User: How does a binder grip a site where greasy methionines and aromatic rings lie among positively charged arginines? My target is a DUF4864 domain-containing protein.

Target sequence: MRWFIGFLMLATATFADVKDEVQTTIASQLDAFLQDDFARAFEYASPSIQRMFRNSDNFGMMVQRGYPMVWRSAKSRFLEFAQDQRGPYQLIEITDSDGRIHTLRYDMIETPAGWRIRGVQVLPGTAFSS

Starting minibinder, 68 residues: MMTEEEKEKKRKKFAKAFIKLAEKMNNAALAYDVNEKVMSKKTKKKMKRRMKDLLEEVLELVEEEKKI

The predicted pose of the binder on its target:
Amino acid sequence: MRWFIGFLMLATATFADVKDEVQTTIASQLDAFLQDDFARAFEYASPSIQRMFRNSDNFGMMVQRGYPMVWRSAKSRFLEFAQDQRGPYQLIEITDSDGRIHTLRYDMIETPAGWRIRGVQVLPGTAFSS
Amino acid sequence: MMTEEEKEKKRKKFAKAFIKLAEKMNNAALAYDVNEKVMSKKTKKKMKRRMKDLLEEVLELVEEEKKI
Repeated sequence: MRWFIGFLMLATATFADVKDEVQTTIASQLDAFLQDDFARAFEYASPSIQRMFRNSDNFGMMVQRGYPMVWRSAKSRFLEFAQDQRGPYQLIEITDSDGRIHTLRYDMIETPAGWRIRGVQVLPGTAFSS
Repeated sequence: MMTEEEKEKKRKKFAKAFIKLAEKMNNAALAYDVNEKVMSKKTKKKMKRRMKDLLEEVLELVEEEKKI
């Protein structure tokens, strides 16, 4: 009886629970960028991304130059959350400070500390802004 | 002396270069994460060296950008 109760107490994350945590992680990093809090933004990056950039200053420098729509997101809208051969990913629509719309793919990885962002790609797409 | 048009062309060229480097860095990090448990010590060392070289390339590109 007690060993059955222990087995039943094992928690498993649902798809909806994972999606909610992933979206919260991405939203938190976008907020950190808006605050120019690159140290906090860097904490949401995967261990491999953190290793590659070595510190948050290098990371912030690259985001500002390569991903200005991520650094200064005027609006964001979560699209599909799915999984493929690369793992879980979240598509997001970001409106930049000039009103241009970008579709991005956020590749995600689970760590002992929670879900983290291991890659961001700007996807080709149809412009929907005015 | 550069015109404003020439400065803007160079700025766009640097932006494209940073985007391409970011894509290479994303791909390297992904490849490391996906394959880490099956890579030999030698392959892990090569991958870490590639990631270091990519960061060094970013830092060099920033120094070139500052010359505009």

Expert: It has to cover nonpolar surface while accommodating the charges around it. This binder lays two helices across target Met52, Phe53 and Met62 and their polar neighbours. Every structure and binding outcome here is predicted, not measured.

User: Binder Lys52, in the second helix, has no lasting target contact. Is K52D a gain or a loss for binding, in your view?

Expert: A predicted gain. Asp52 forms a salt bridge with target Arg54, so the charge reversal probably turns an idle position into an attraction. This mutant becomes the parent, the design on which further mutations are made.

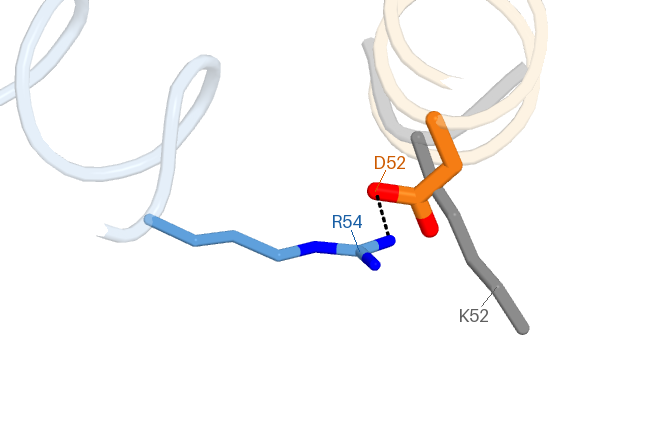
K52D beside target Arg54, with the old side chain gray, the new one orange and target residues blue. Only one of the repeated predictions is pictured each time, with dashes for its possible hydrogen bonds; the discussion ignores those that don't recur across predictions.

User: Binder Leu30 rests on target Arg86 and Arg118, and Leu55 on target Phe53, Arg54 and Asn58. Binder Leu59 grazes target Asn58 and Met61, while Glu65 pairs with target Arg65. Tell me plainly whether L30A, L55F, L59Q and E65D together help or harm.

Expert: They harm predicted binding badly. Phe55 and Asp65 keep the same partners, but Ala30 loses target Arg86, Gln59 loses contact, and binder Val62 leaves target Arg65. Thinner packing may be responsible.

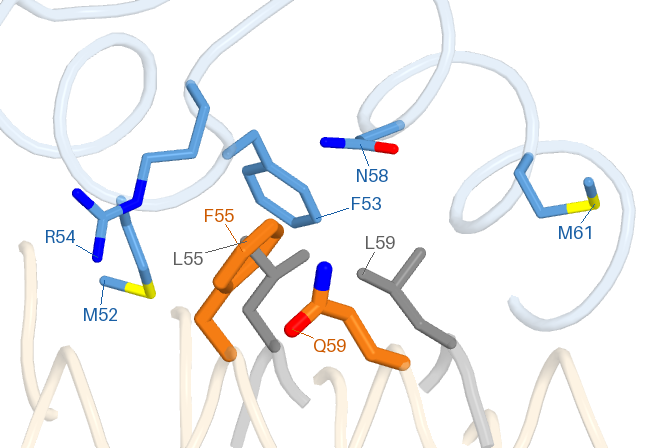
L55F and L59Q with target Phe53, Arg54, Asn58 and Met61.

User: Binder Asn26 lies against target Gly119 and hydrogen-bonds to the target's Val120 backbone; binder Val58 touches target Met62. Do N26S and V58L, with L59K at the fringe, make a weaker binder?

Expert: Not weaker, just about equivalent in prediction, so the parent stays. Ser26 loses the hydrogen bond, Leu58 adds target Phe53, and Lys59 skims target Asn58. The added packing may offset the lost bond.

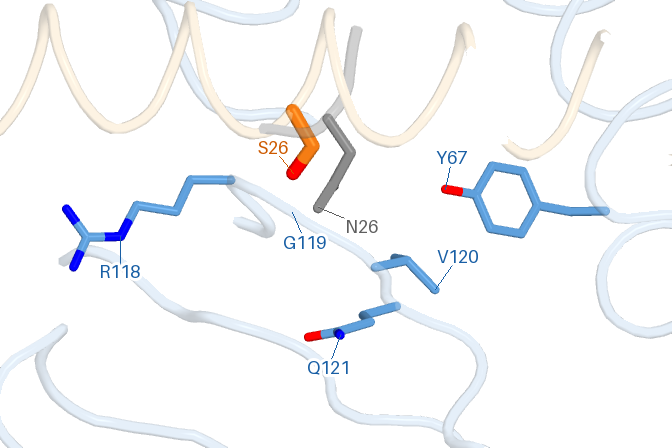
N26S with target Gly119 and Val120.

User: Binder Phe18 covers target Met62 and Arg65, Glu23 has no regular partner, and Leu55 spans target Phe53, Arg54 and Asn58. Gain, loss or no change from F18S, E23P and L55I?

Expert: A large predicted loss. Ser18 retains only target Arg65, and Ile55 only target Phe53. Pro23 brushes target Tyr67 and, lacking a backbone hydrogen-bond donor, may also destabilize the first helix.

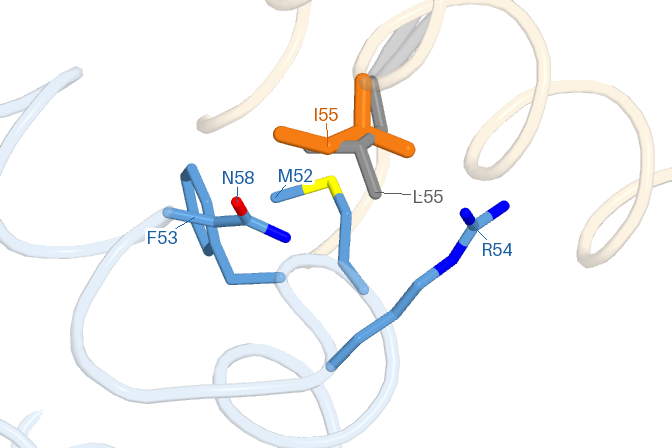
L55I with target Phe53, Arg54 and Asn58.

User: N26L, L59Y and E65Y replace the binder's backbone-bonding asparagine, fringe leucine and salt-bridging glutamate. Is this mutant worth pursuing?

Expert: No, it is predicted to bind far worse. Leu26 meets target Ile49, Gly119 and Val120, and Tyr59 hydrogen-bonds to target Asn58. These contacts apparently cannot repay losing the bond to target Val120 and the bridge to target Arg65.

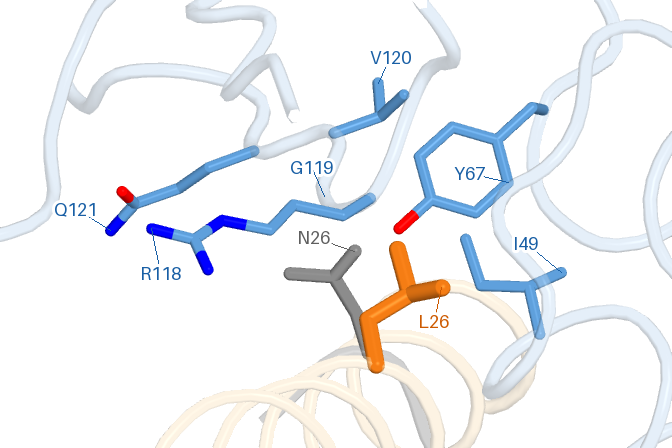
N26L with target Ile49, Gly119 and Val120.

User: Binder Leu21 grazes target Met62, Ala29 sits on target Ile49, and Glu65 pairs with target Arg65. What's the verdict on L21I, A29L and E65D?

Expert: Unfavourable, with much weaker computed binding. Ile21 loses contact, Leu29 spreads over target Ser48, Ile49 and Met52, and Asp65 keeps the bridge. The contacts don't explain so large a drop.

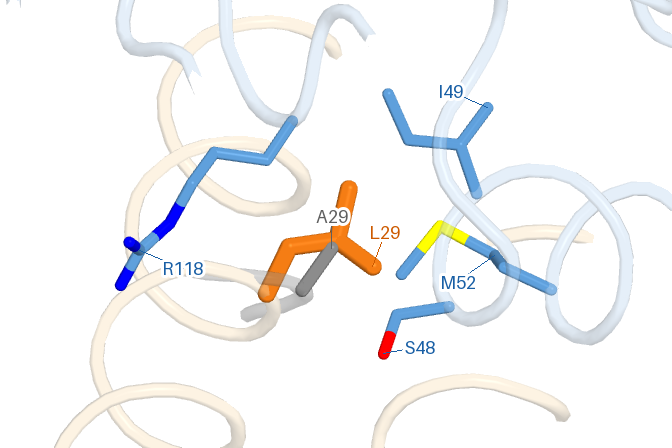
A29L with target Ser48, Ile49 and Met52.

User: Binder Ala22 rests on target Tyr67, and Asp52 pairs with target Arg54. Binder Asn27 and Tyr32 skim target Gln121 and Ser48, respectively. Are A22S, N27D, Y32R and D52N a gain or a loss?

Expert: Seemingly a large loss, as modelled. Ser22 and Asp27 keep the old contacts, but Asn52 gives up the bridge and Arg32 approaches target Arg51. Poorer charge matching is a likely cause.

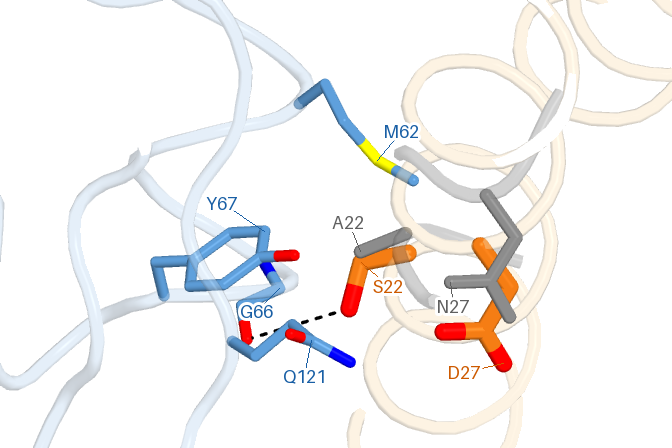
A22S and N27D with target Tyr67 and Gln121.

User: Binder Asp33 hydrogen-bonds to target Ser48, which binder Tyr32 brushes; binder Asp52 and Glu65 both hold salt bridges. Do Y32A, D33N, D52M and E65G help or harm?

Expert: They harm predicted binding severely. No reliable bound arrangement emerges, so new contacts can't be read. Removing three acids facing an arginine-rich site is a plausible reason.

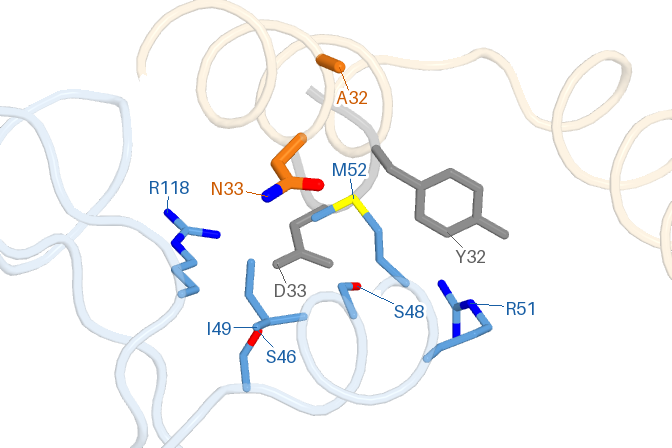
D33N and Y32A, laid onto the parent's pose, near target Ser48 and Arg118.

User: Back to binder Phe18, on target Met62 and Arg65. Does F18M alone make a weaker binder?

Expert: Yes, weaker in prediction. Met18 touches target Arg65 and Gly66 but leaves Met62. A flexible chain may fit this spot less well than a flat ring.

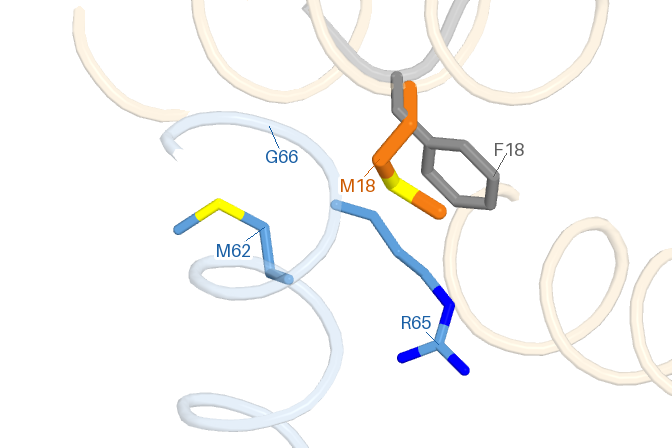
F18M with target Met62, Arg65 and Gly66.

User: Gain, loss or no change from F18W, which enlarges that same ring?

Expert: A predicted loss. Trp18 keeps target Met62 and Arg65 and adds Gly66, while binder Leu30 loses target Arg86. The extra bulk may disturb how the helix sits.

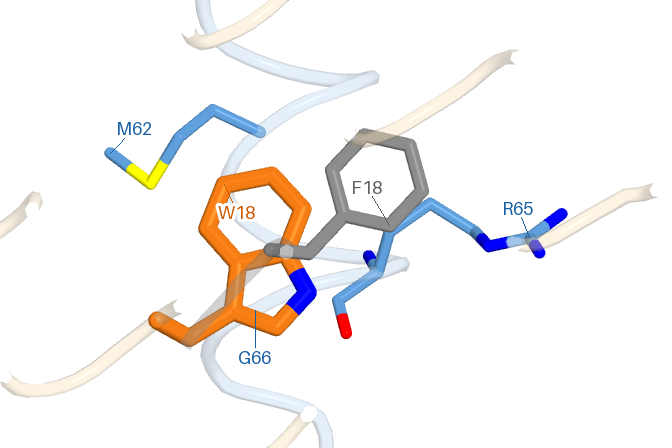
F18W with target Met62, Arg65 and Gly66.

User: Binder Ala22, Asn26 and Glu65 engage target Tyr67, Val120 and Arg65, respectively, while binder Glu23 is free. Is A22V with E23Q, N26F and E65K worth pursuing?

Expert: No, it is expected to bind worse. Val22 adds target Met62, and Phe26 lies broadly across the nonpolar patch. However, the backbone bond disappears and Lys65 faces a like charge in target Arg65, which probably outweighs that packing.

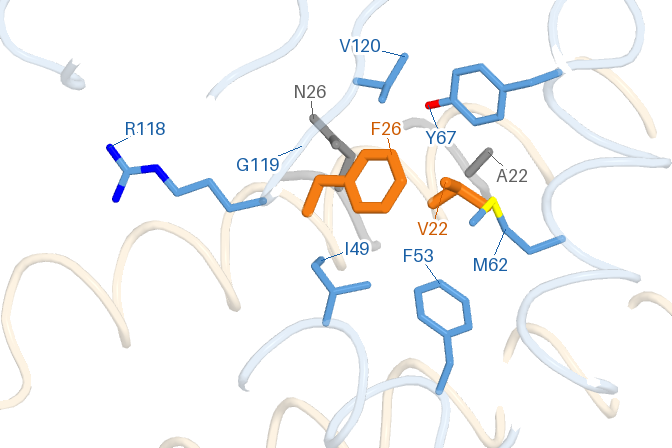
N26F and A22V with target Ile49, Phe53, Met62 and Tyr67.

User: Binder Ala22 touches target Tyr67, Leu30 target Arg86 and Arg118, and Met51 target Met52; binder Val34 just reaches target Arg118. What's the verdict on A22Y, L30S, V34Q and M51E?

Expert: Unfavourable, with weaker predicted binding. Tyr22 adds target Phe53 and Met62, and Glu51 bridges to target Arg51. But Ser30 and Gln34 make little or no contact, and binder Asn26 loses its backbone bond, perhaps because the tyrosine props the helix away.

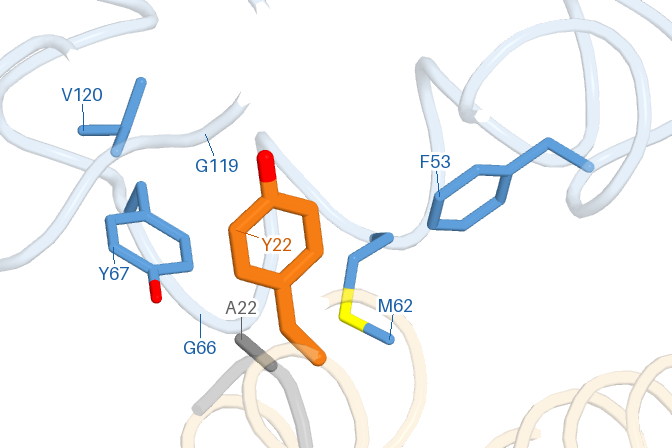
A22Y with target Phe53, Met62 and Tyr67.

User: Binder Met25 nestles among target Met52, Phe53 and Met62, near the binder's hydrogen-bonding Asn26 and arginine-covering Leu30. Are M25W, N26L and L30Q a gain or a loss?

Expert: Seemingly a large loss, and the prediction cannot place the binder with confidence. Tryptophan may overcrowd the centre, though its effect can't be separated from the other two.

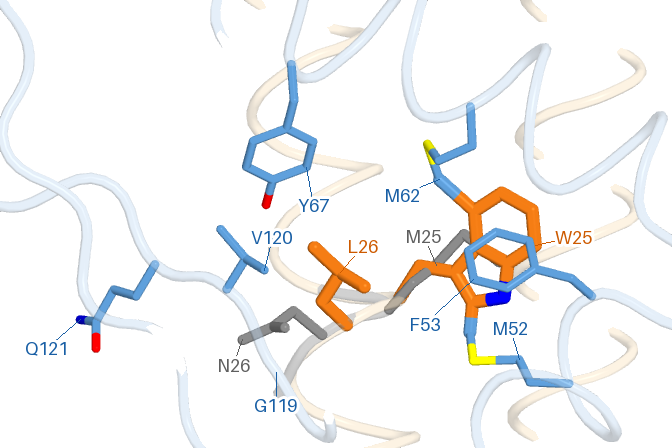
N26L and M25W with target Met52, Phe53, Met62 and Val120.

User: Binder Tyr32 and Asp33 sit by target Ser48, Leu59 by target Asn58 and Met61, and Glu65 by target Arg65. Tell me plainly whether Y32F, D33S, L59D and E65L help or harm.

Expert: They greatly harm modelled binding. The binder shifts, with Asp59 bridging to target Arg54 and Leu65 lying on target Met62, Arg65 and Gly66. Phe32 and Ser33 lose contact and binder Ala22, Asn26 and Ala29 lose packing, suggesting an unseated first helix.

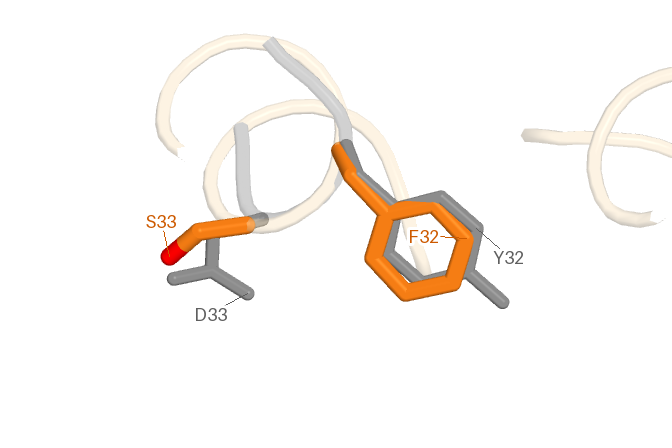
D33S and Y32F, with the parent laid onto the new pose and no target residue near enough to draw.

User: Binder Lys13 and Glu36 have no stable partners, and binder Lys48 lies near target Arg51. Do K13E, E36K and K48L make a weaker binder?

Expert: Not weaker; predicted to be stronger, in fact. Leu48 lies against target Arg51, Lys36 brushes target Ser48, and Glu13 stays free. Trading repulsion for packing is the likeliest reason, though no mutant isolates it. All three carry forward into the new parent.

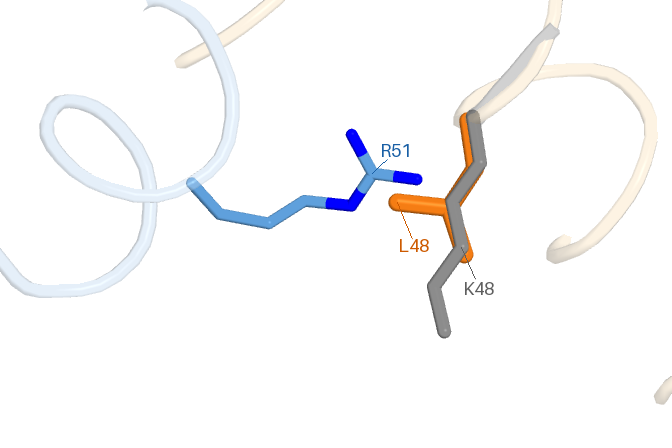
K48L with target Arg51.

User: Binder Glu65 still pairs with target Arg65. Gain, loss or no change from E65W alone?

Expert: A large computed loss. Trp65 leans on target Arg65, but the salt bridge goes, as does binder Val62's contact with that arginine. Bulk apparently cannot replace charge here.

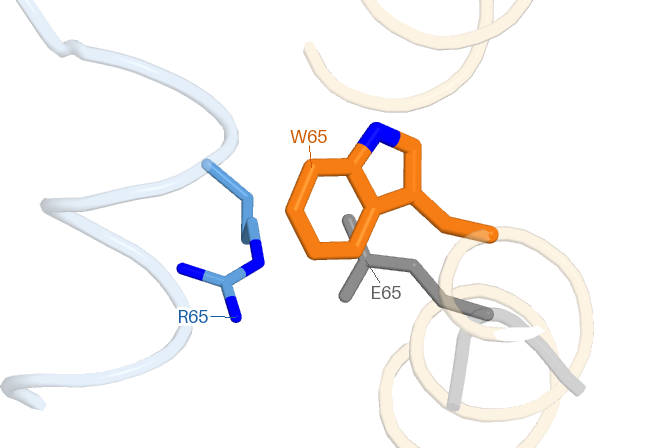
E65W with target Arg65.

User: Binder Glu23 remains unpartnered. Is E23K worth pursuing?

Expert: Not for binding, which is predicted to be about unchanged. Lys23 only skims target Tyr67, probably too peripheral for its charge to matter. The parent stays.

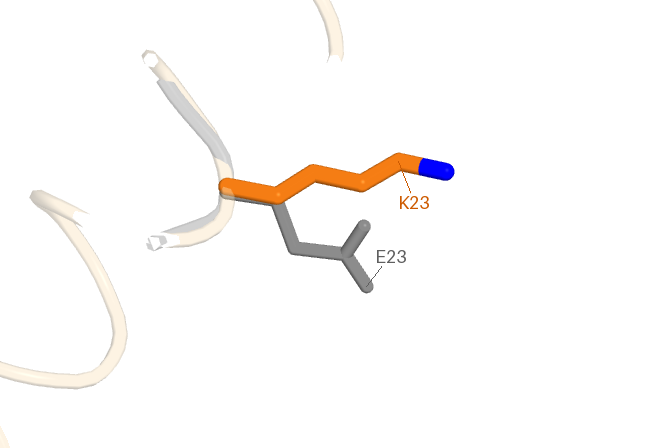
E23K, with no target residue near enough to draw.

User: Binder Ala22 rests on target Tyr67, Asn27 grazes target Gln121, and Asp33 now bonds to both target Ser48 and Arg118. What's the verdict on A22E, N27Y and D33S?

Expert: Very unfavourable, with much weaker predicted binding and no trustworthy placement. Burying a charge at binder position 22 and removing one at 33 could both contribute.

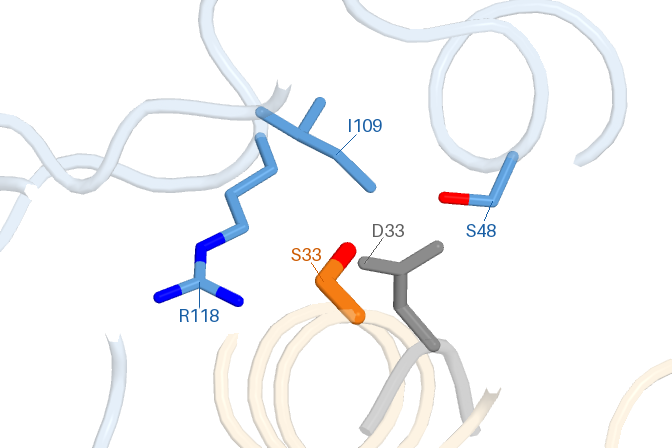
D33S with target Ser48, Ile109 and Arg118.

User: Binder Thr3 sits free in a loop, Asn26 bonds to target Val120, Ala29 touches target Ile49 and Met52, and Val58 meets target Met62. Are T3S, N26S, A29V and V58N a gain or a loss?

Expert: Seemingly a gain in predicted binding, and all four are kept. Ser26 holds the backbone bond this time, Val29 adds target Ser48, Asn58 only grazes target Met62, and Ser3 stays free. Binder Ala22, Leu30 and Tyr32 gain packing, suggesting that the combination seats the first helix more snugly.

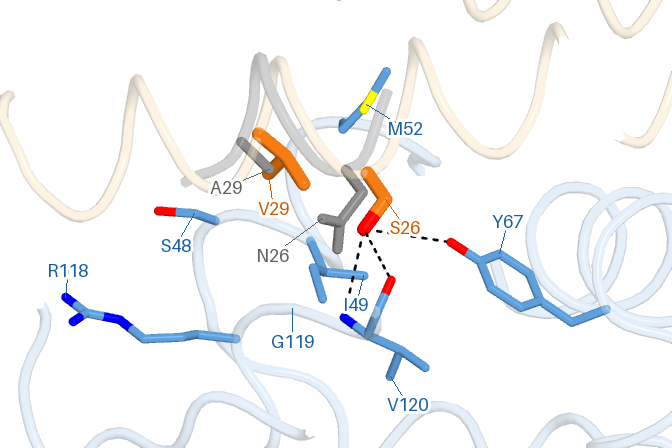
A29V and N26S with target Ser48, Ile49, Met52 and Val120.

User: Which design is best overall?

Expert: That last mutant, predicted to bind far better than the start: MMSEEEKEKKRKEFAKAFIKLAEKMSNAVLAYDVNKKVMSKKTKKKMLRRMDDLLEENLELVEEEKKI

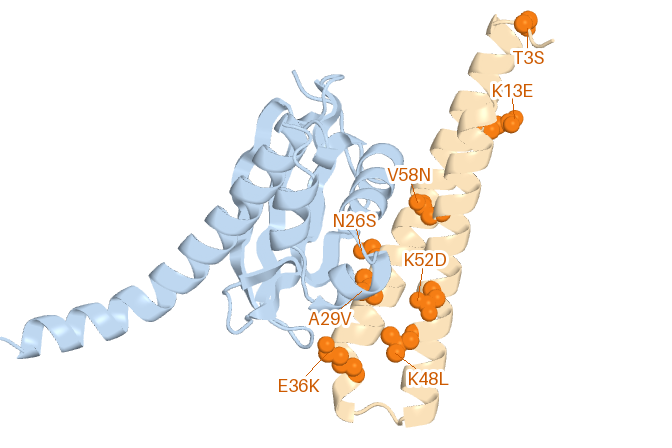
The final complex, target pale blue and binder pale orange, with side chains that differ from the start as orange spheres.

User: What does this target want from a binder?

Expert: The predictions favour a closely fitted nonpolar centre, with binder Met25, Met51 and Leu55 over target Met52 and Phe53, and a small Ala22 against target Tyr67. At binder position 18, phenylalanine beats both methionine and tryptophan. Binder position 26 suits a small polar residue bonding to the target's Val120 backbone, with valine nearby at 29.

Around that centre, they favour acids: binder Asp33, Asp52 and Glu65 pair with target Arg118, Arg54 and Arg65, respectively. Arginines also offer surface to pack against, which binder Leu30 and Leu48 use.

They disfavour removing those acids, placing positive charges by target Arg51 or Arg65, shrinking binder Leu30, and putting bulky residues at binder positions 22, 25 or 26, though most of that evidence comes from combined mutations. Extra packing tends not to improve predicted binding when it comes at the cost of a salt bridge or the backbone hydrogen bond.